Biochemist: A lone tryptophan sits on a strand of our target, small ribosomal subunit protein bS6 from Acinetobacter baylyi, and a 90-residue minibinder is designed to cover it.

The target sequence is: MRHYEIVLLVHPDQSDQVVGMVERYISQIKEADGQIHRLEDWGRRQLAYPINKIHKAHYILMNVECGQTTLDELEELFRYNDAIIRNIIIRREHAITEESLLAKSAEEKRARKAQREEAQQIQDSAEA

The starting binder is: DDDDEKTAKELLEMMEEVLEQMKEIEKNGFNDKEFIALAILFEQVLNSFFDLFEDGKVEEISEEMIDKMLKKFYKLMAIEWELVDKFEEQ

Co-folded model of the target and the binder:
Amino acid sequence: MRHYEIVLLVHPDQSDQVVGMVERYISQIKEADGQIHRLEDWGRRQLAYPINKIHKAHYILMNVECGQTTLDELEELFRYNDAIIRNIIIRREHAITEESLLAKSAEEKRARKAQREEAQQIQDSAEA
Amino acid sequence: DDDDEKTAKELLEMMEEVLEQMKEIEKNGFNDKEFIALAILFEQVLNSFFDLFEDGKVEEISEEMIDKMLKKFYKLMAIEWELVDKFEEQ
């Protein structure tokens, strides 16, 4: 079993499918006695001015522990999943469990969005 | 291709240069031309980073170098996303 750091860029139009995709990948890893050491959903993010093939994507970070057979299966799943724009898989020597800088930023952005939506919902209810 | 550690070092140097420019612009403010120029540089870094690793494992890059590159890359992404948010608020 080896450790891998995986970054997935998912097409923003398929952002609603991300949870299901990731759950399938987690299940496949665990069925082969692997482990997930870190999972971060960085959300939909826009690059500045696009002059290449990556403009906006839903970003996922995973640190997994799995065997070569499981890794080969994941690589094939990523390669043939049209929703995945790009992926990288980097072998690491250790499990990584520490939250990235991006995880904190993503949670703050979601919390602000949720607060605005809750405030709007309360205002709409009060006016009814 | 045969000198992956050298390629990784060159990319790390480019990442550090872009990061210093991002910090300077974040501190001093920026106009549209400065933001666009930095966005182009960041996009080049992003593509180079993904290209280095996307075609398979890179056997000659040390764990220490990989850790430095990943930490720097995630820091670059965090600052870029903050700059994009600030630019859109203008």
């Amino acid at each position: 079993m080896r450790h891998y750091e995986i970054v997935l860029l998912v097409h923003p139009d398929q952002s609603d499918q991300v949870v299901g995709m990731v759950e399938r990948y987690i299940s496949q890893i665990k069925e082969a006695d692997g482990q997930i050491h870190r999972l971060e959903d960085w959300g939909r993010r826009q690059l500045a001015y696009p002059i290449n093939k990556i403009h906006k994507a839903h970003y996922i970070l995973m640190n997994v522990e799995c065997g070569q057979t499981t890794l080969d299966e994941l690589e094939e799943l990523f390669r043939y999943n049209d929703a995945i724009i790009r992926n990288i898989i980097i072998r690491r020597e250790h499990a990584i469990t520490e939250e990235s800088l991006l995880a904190k930023s993503a949670e703050e952005k979601r919390a602000r969005k949720a607060q605005r939506e809750e405030a709007q919902q309360i205002q709409d209810s009060a006016e009814a | 291709d045969d000198d992956d550690e050298k390629t990784a070092k060159e990319l790390l140097e480019m990442m550090e240069e872009v990061l210093e420019q991002m910090k300077e612009i974040e501190k001093n403010g920026f106009n549209d031309k400065e933001f666009i120029a930095l966005a182009i540089l960041f996009e080049q870094v992003l593509n180079s980073f993904f290209d280095l690793f996307e075609d398979g494992k890179v056997e000659e890059i040390s764990e220490e170098m990989i850790d430095k590159m990943l930490k720097k890359f995630y820091k670059l992404m965090a600052i870029e996303w903050e700059l994009v948010d600030k630019f859109e608020e203008q």

Structural biologist: That is the target's W42, and the binder faces the site with its second and third helices. All structures and binding changes here are computed predictions, not measurements. Each round makes substitutions in the best binder so far, the template.

Biochemist: Were the binder to carry D67Q+K75Y, how would it fare?

Structural biologist: Likely on par with the starting design, which remains the template. Both sit on helix 3. Glutamine gives up the salt bridge from D67 to target R92, while tyrosine lies against target L101 as the lysine does. That salt bridge may be dispensable.

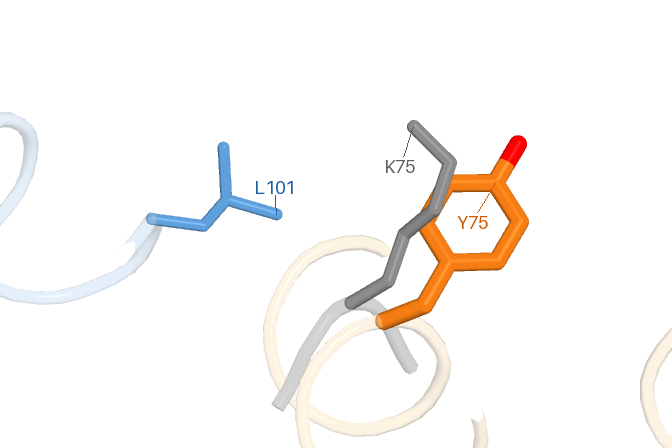
K75Y beside target L101, with the old side chain gray, the new one orange and target residues blue. In every panel, a dashed line is a polar contact in that particular model; some don't hold up in repeat predictions, and the text doesn't count them.

Biochemist: Might A78Y+E80N+W81F be expected to bind more poorly?

Structural biologist: No, it should bind better, and it becomes the template. On helix 3, A78 hardly reaches the target, whereas tyrosine spreads over the target's helical L101, L102 and S105. N80 gains hydrogen bonds to the backbone of target Q46 and A48. F81 keeps the tryptophan's contacts with target R45, Y59 and L102, trading W42 for Q46. Added burial and hydrogen bonding could both help, but their contributions can't be separated.

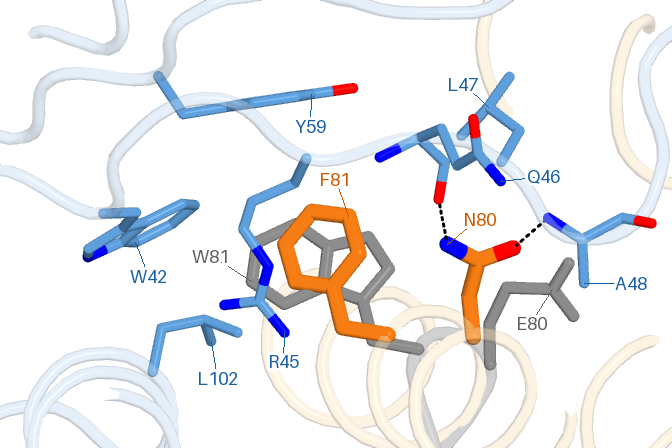
W81F and E80N near target W42, R45, Q46, A48, Y59 and L102.

Biochemist: Would A39H+Y74R hurt the binder's grip?

Structural biologist: Yes, predicted binding weakens greatly. Binder Y74, on helix 3, hydrogen-bonds to target E5 and nestles against W42, L61 and L102. Arginine forms a salt bridge with E5 but brings positive charge near target R38 and R92, plausibly a poor exchange for the ring. On helix 2, H39 moves from target I51 toward A48 and may share the blame.

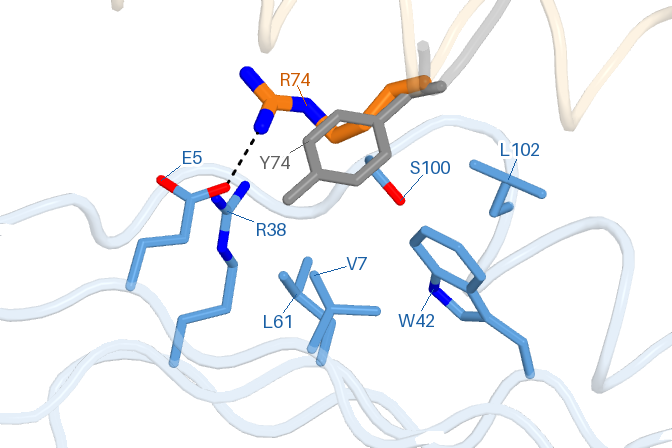
Y74R among target E5, R38, W42, L61 and L102.

Biochemist: What does F42L+E59L do to binding?

Structural biologist: Nothing notable in the prediction, so the template stays. Binder F42, on helix 2, rests on target L47 and Y49, and E59, in a loop, pairs with target R2. Neither leucine makes a lasting contact. Binder A39 and I40 gain contacts with target A48 and Y49, which may compensate.

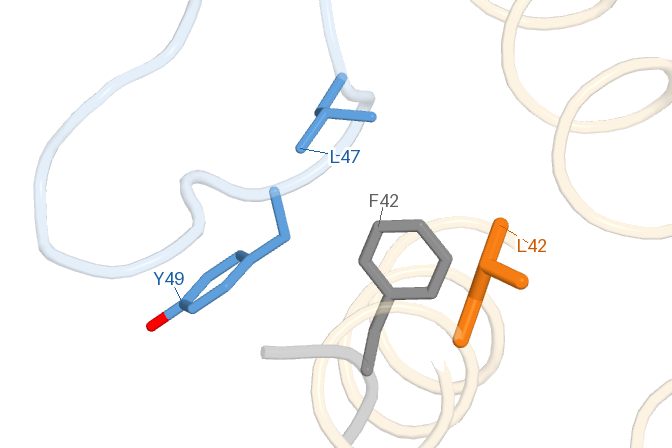
F42L beside target L47 and Y49.

Biochemist: Does Y74E+D85A weaken the interaction?

Structural biologist: Yes, the modelled interaction is weaker. Glutamate at 74 abandons target W42 and puts negative charge near target E5, although it finds a backbone hydrogen bond to L101. Further along helix 3, alanine removes the salt bridges from D85 to target R45 and K109. Either change could be costly.

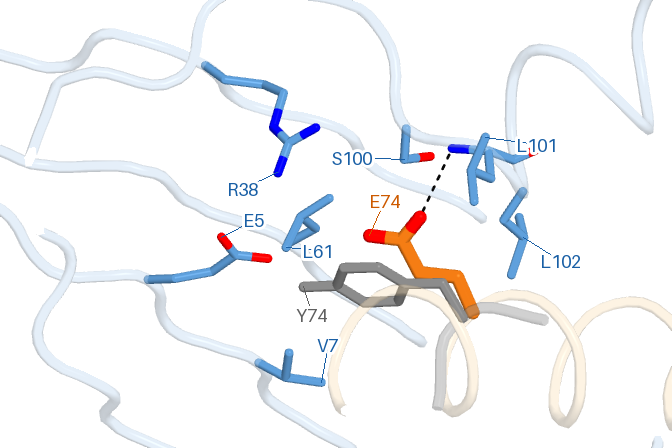
Y74E near target E5, S100, L101 and L102.

Biochemist: I'm curious whether I40W+F50P+E59Y leaves the target bound more firmly.

Structural biologist: No, far less firmly by prediction, and no reliable pose emerges to show the new contacts. In the template, binder I40 grazes target I51, E59 pairs with target R2, and F50 covers target L9, R86 and I88. Proline removes that ring and probably disrupts helix 2, making it my main suspect, though it isn't tested alone.

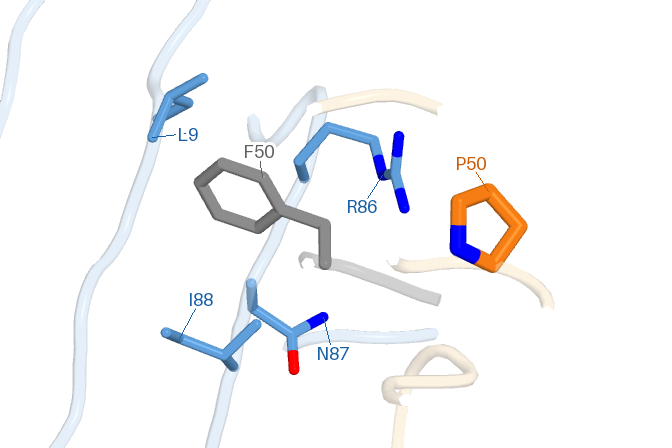
F50P laid onto the template's pose, near target L9, R86, N87 and I88.

Biochemist: How would a binder carrying L46D+K75Q compare?

Structural biologist: Likely better, and it becomes the template. On helix 2, L46 leans on target L47. Aspartate instead hydrogen-bonds to target Y49 and forms a salt bridge with R86, so a carboxylate seems well matched to these two donors. Q75 also settles against target L101, which the lysine by now only brushes, so the credit may be shared.

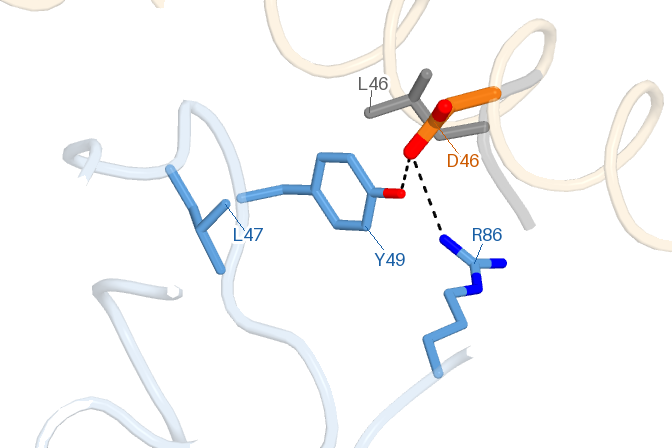
L46D among target L47, Y49 and R86.

Biochemist: Might N47Y+D67A+Y74V be expected to bind more poorly?

Structural biologist: Yes, much poorer binding is expected, and the model can't place the binder with confidence. The substitutions remove the side chains that hydrogen-bond to target R86 and E5, from binder N47 and Y74 respectively, along with the D67 salt bridge to target R92. Valine is also probably too short to replace the ring against target W42. With that salt bridge apparently expendable earlier, I suspect the other substitutions more.

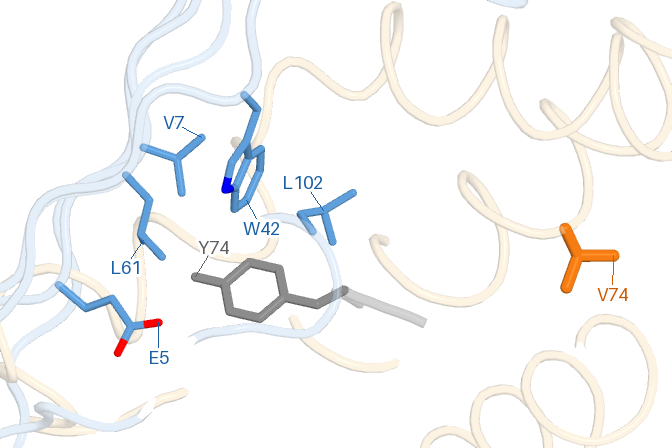
Y74V laid onto the template's pose, near target E5, W42 and L102.

Biochemist: Would Y74F+V84R hurt the grip?

Structural biologist: Yes, the predicted loss is large. Phenylalanine lacks the hydroxyl that bonds to target E5, and its ring shifts from target W42 and L102 to L61 and S100. R84, on helix 3, keeps the valine's contacts with the target's Q46 to A48 stretch and adds a hydrogen bond to Q46. Meanwhile binder D46 loses target Y49. The hydroxyl may help position the ring, but the bulky arginine could also disturb the fit.

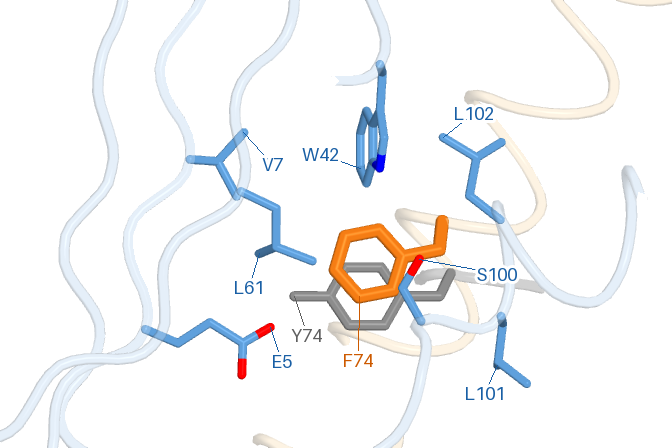
Y74F among target E5, W42, L61, S100 and L102.

Biochemist: What does F81D+D85E do?

Structural biologist: It sharply weakens computed binding. D81 forms salt bridges with target R45 and K109, and E85 pairs with K109, which the shorter aspartate scarcely reaches in this template. But the ring of F81 no longer covers target Y59 and L102. I infer that exposed charge pairs can't repay that lost hydrophobic packing.

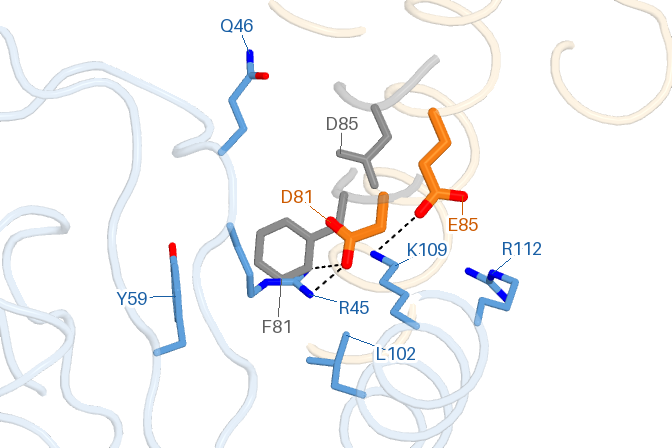
F81D and D85E near target R45, Y59, L102 and K109.

Biochemist: Does M77L+E88M weaken the interaction?

Structural biologist: No, it is predicted to tighten, and this becomes the template. On helix 3, leucine touches target W42 and Y59 just as the methionine does, while M88 has less contact with target Q46 than the glutamate. The contacts don't explain the gain.

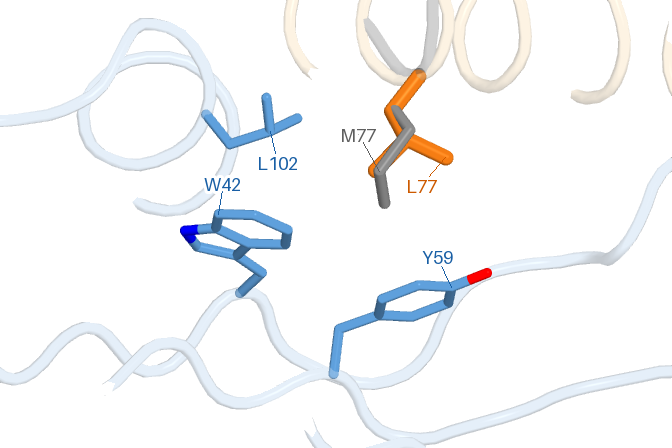
M77L beside target W42, Y59 and L102.

Biochemist: Does D55K+D67S+V84T leave the target more firmly bound?

Structural biologist: No, about as firmly in the model, so we keep the template. Binder position 55 lies in a loop, with no persistent target contact either way. S67 gives up the salt bridge to target R92. T84, similar in shape to valine, retains target Q46 and A48 but loses L47. Binder D85 gains a salt bridge to target R45, possibly offsetting those losses.

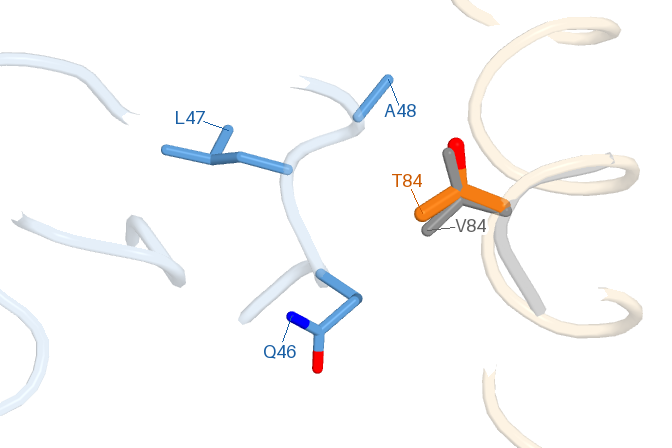
V84T beside target Q46, L47 and A48.

Biochemist: Were the binder to carry E54D+L70I+Y78H, how would it fare?

Structural biologist: Likely on par with the template, which stands. Neither acid at binder 54, on helix 2, holds the target steadily. On helix 3, I70 preserves the leucine's contacts with target E5, I90 and R92, and H78 still covers target L101 and L102, though not S105. Similar shapes seem to do similar work.

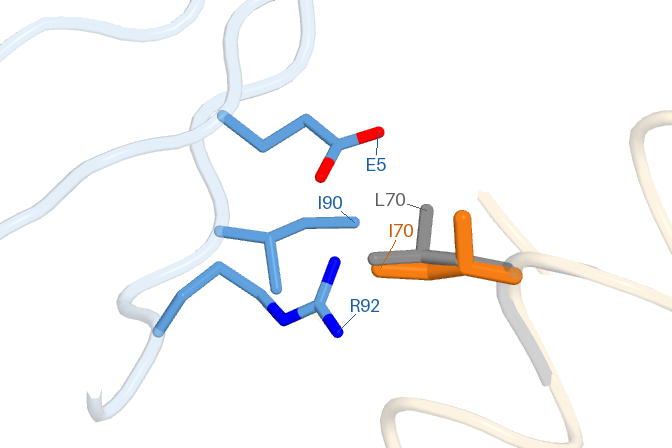
L70I among target E5, I90 and R92.

Biochemist: Might D67S+N80I bind more poorly?

Structural biologist: No, predicted binding is similar, and the template is unchanged. Serine again forfeits the salt bridge with target R92. Binder N80 only skims target A48 in this template, so isoleucine, which packs against it, has no steady hydrogen bond to displace.

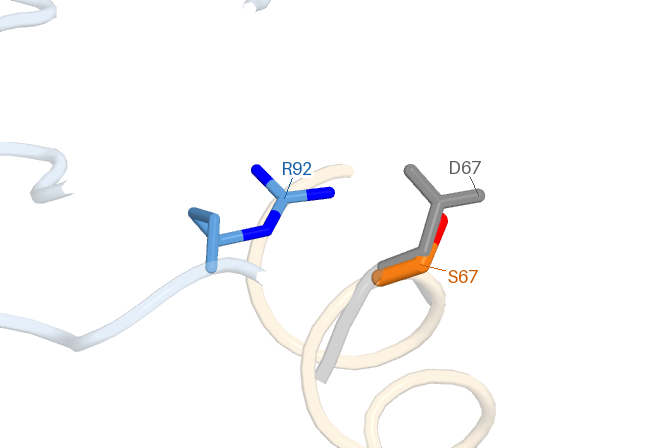
D67S beside target R92.

Biochemist: Would N80I+V84A hurt the grip?

Structural biologist: No, binding should hold steady in the prediction, and neither is carried forward. Alanine at 84 keeps target Q46 but lets go of L47 and A48, while I80 picks up A48. The larger side chain may make up for the smaller one.

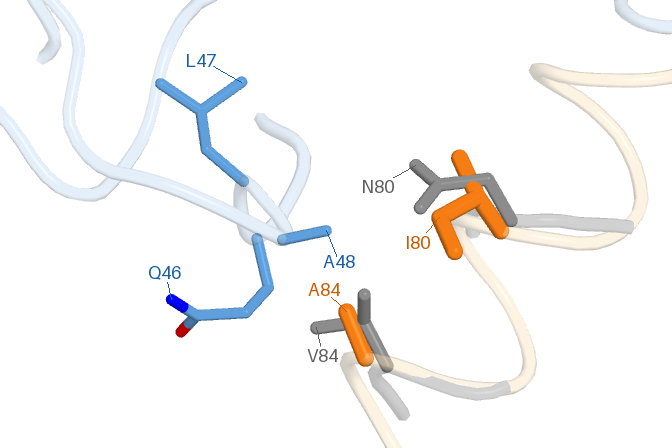
V84A and N80I beside target Q46, L47 and A48.

Biochemist: What does A39S+D46Q+F53L do to binding?

Structural biologist: It weakens predicted binding greatly. All lie on helix 2. S39 keeps target A48 and adds Y49, and L53 meets target I88 and I90 as the phenylalanine does. Q46, however, loses the aspartate's links to target Y49 and R86 and hydrogen-bonds to Y59 instead. Binder F42 and E43 also leave target Y49. Losing the carboxylate is a plausible cause, though it isn't isolated.

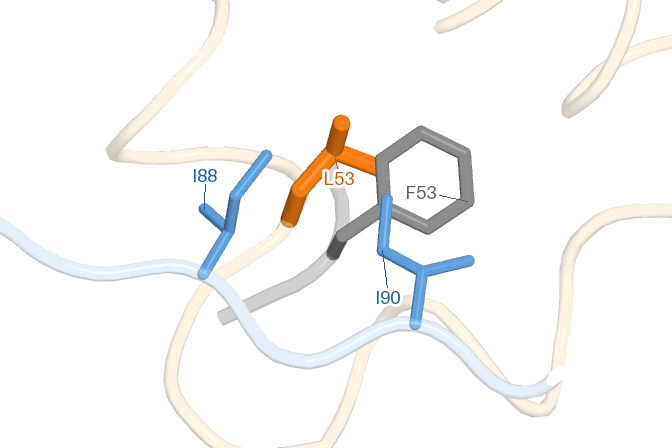
F53L beside target I88 and I90.

Biochemist: Which design comes out best overall?

Structural biologist: The one carrying L46D+K75Q+M77L+A78Y+E80N+W81F+E88M. It is predicted to bind far better than the start, with a confidently modelled interface.

Its sequence is: DDDDEKTAKELLEMMEEVLEQMKEIEKNGFNDKEFIALAILFEQVDNSFFDLFEDGKVEEISEEMIDKMLKKFYQLLYINFELVDKFMEQ

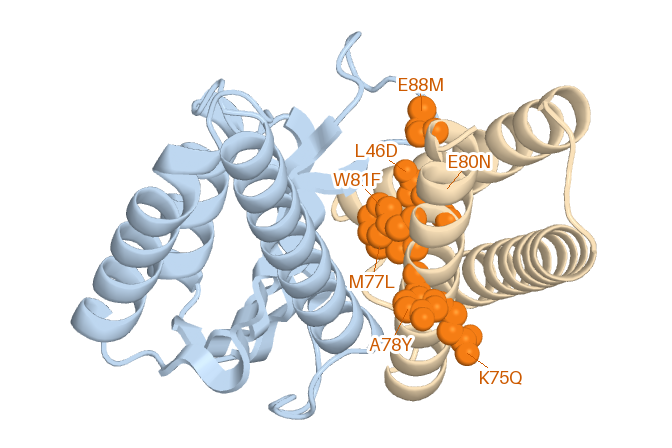
The final complex, with the target pale blue, the binder pale orange and side chains that differ from the start as orange spheres.

Biochemist: So what does this target want from a binder?

Structural biologist: The predictions favor a hydrophobic face with well-placed polar groups, though combined substitutions leave individual roles inferred. On helix 3, they favor tyrosine at 74, bonded to target E5 and resting on W42, leucine at 77 against target W42 and Y59, and rings at 78 and 81 over target L102. On helix 2, they favor aspartate at 46, alongside N47, to engage target Y49 and R86. Binder F49, F50, F53, I66 and L70 cover the target strand bearing I88 and I90.

Binder 67 and 80 appear tolerant, as does 84 toward small side chains. The predictions argue against proline within helix 2, neutralizing D46, trading the ring at 81 for a charge, or replacing Y74, since every variant without that tyrosine fares worse.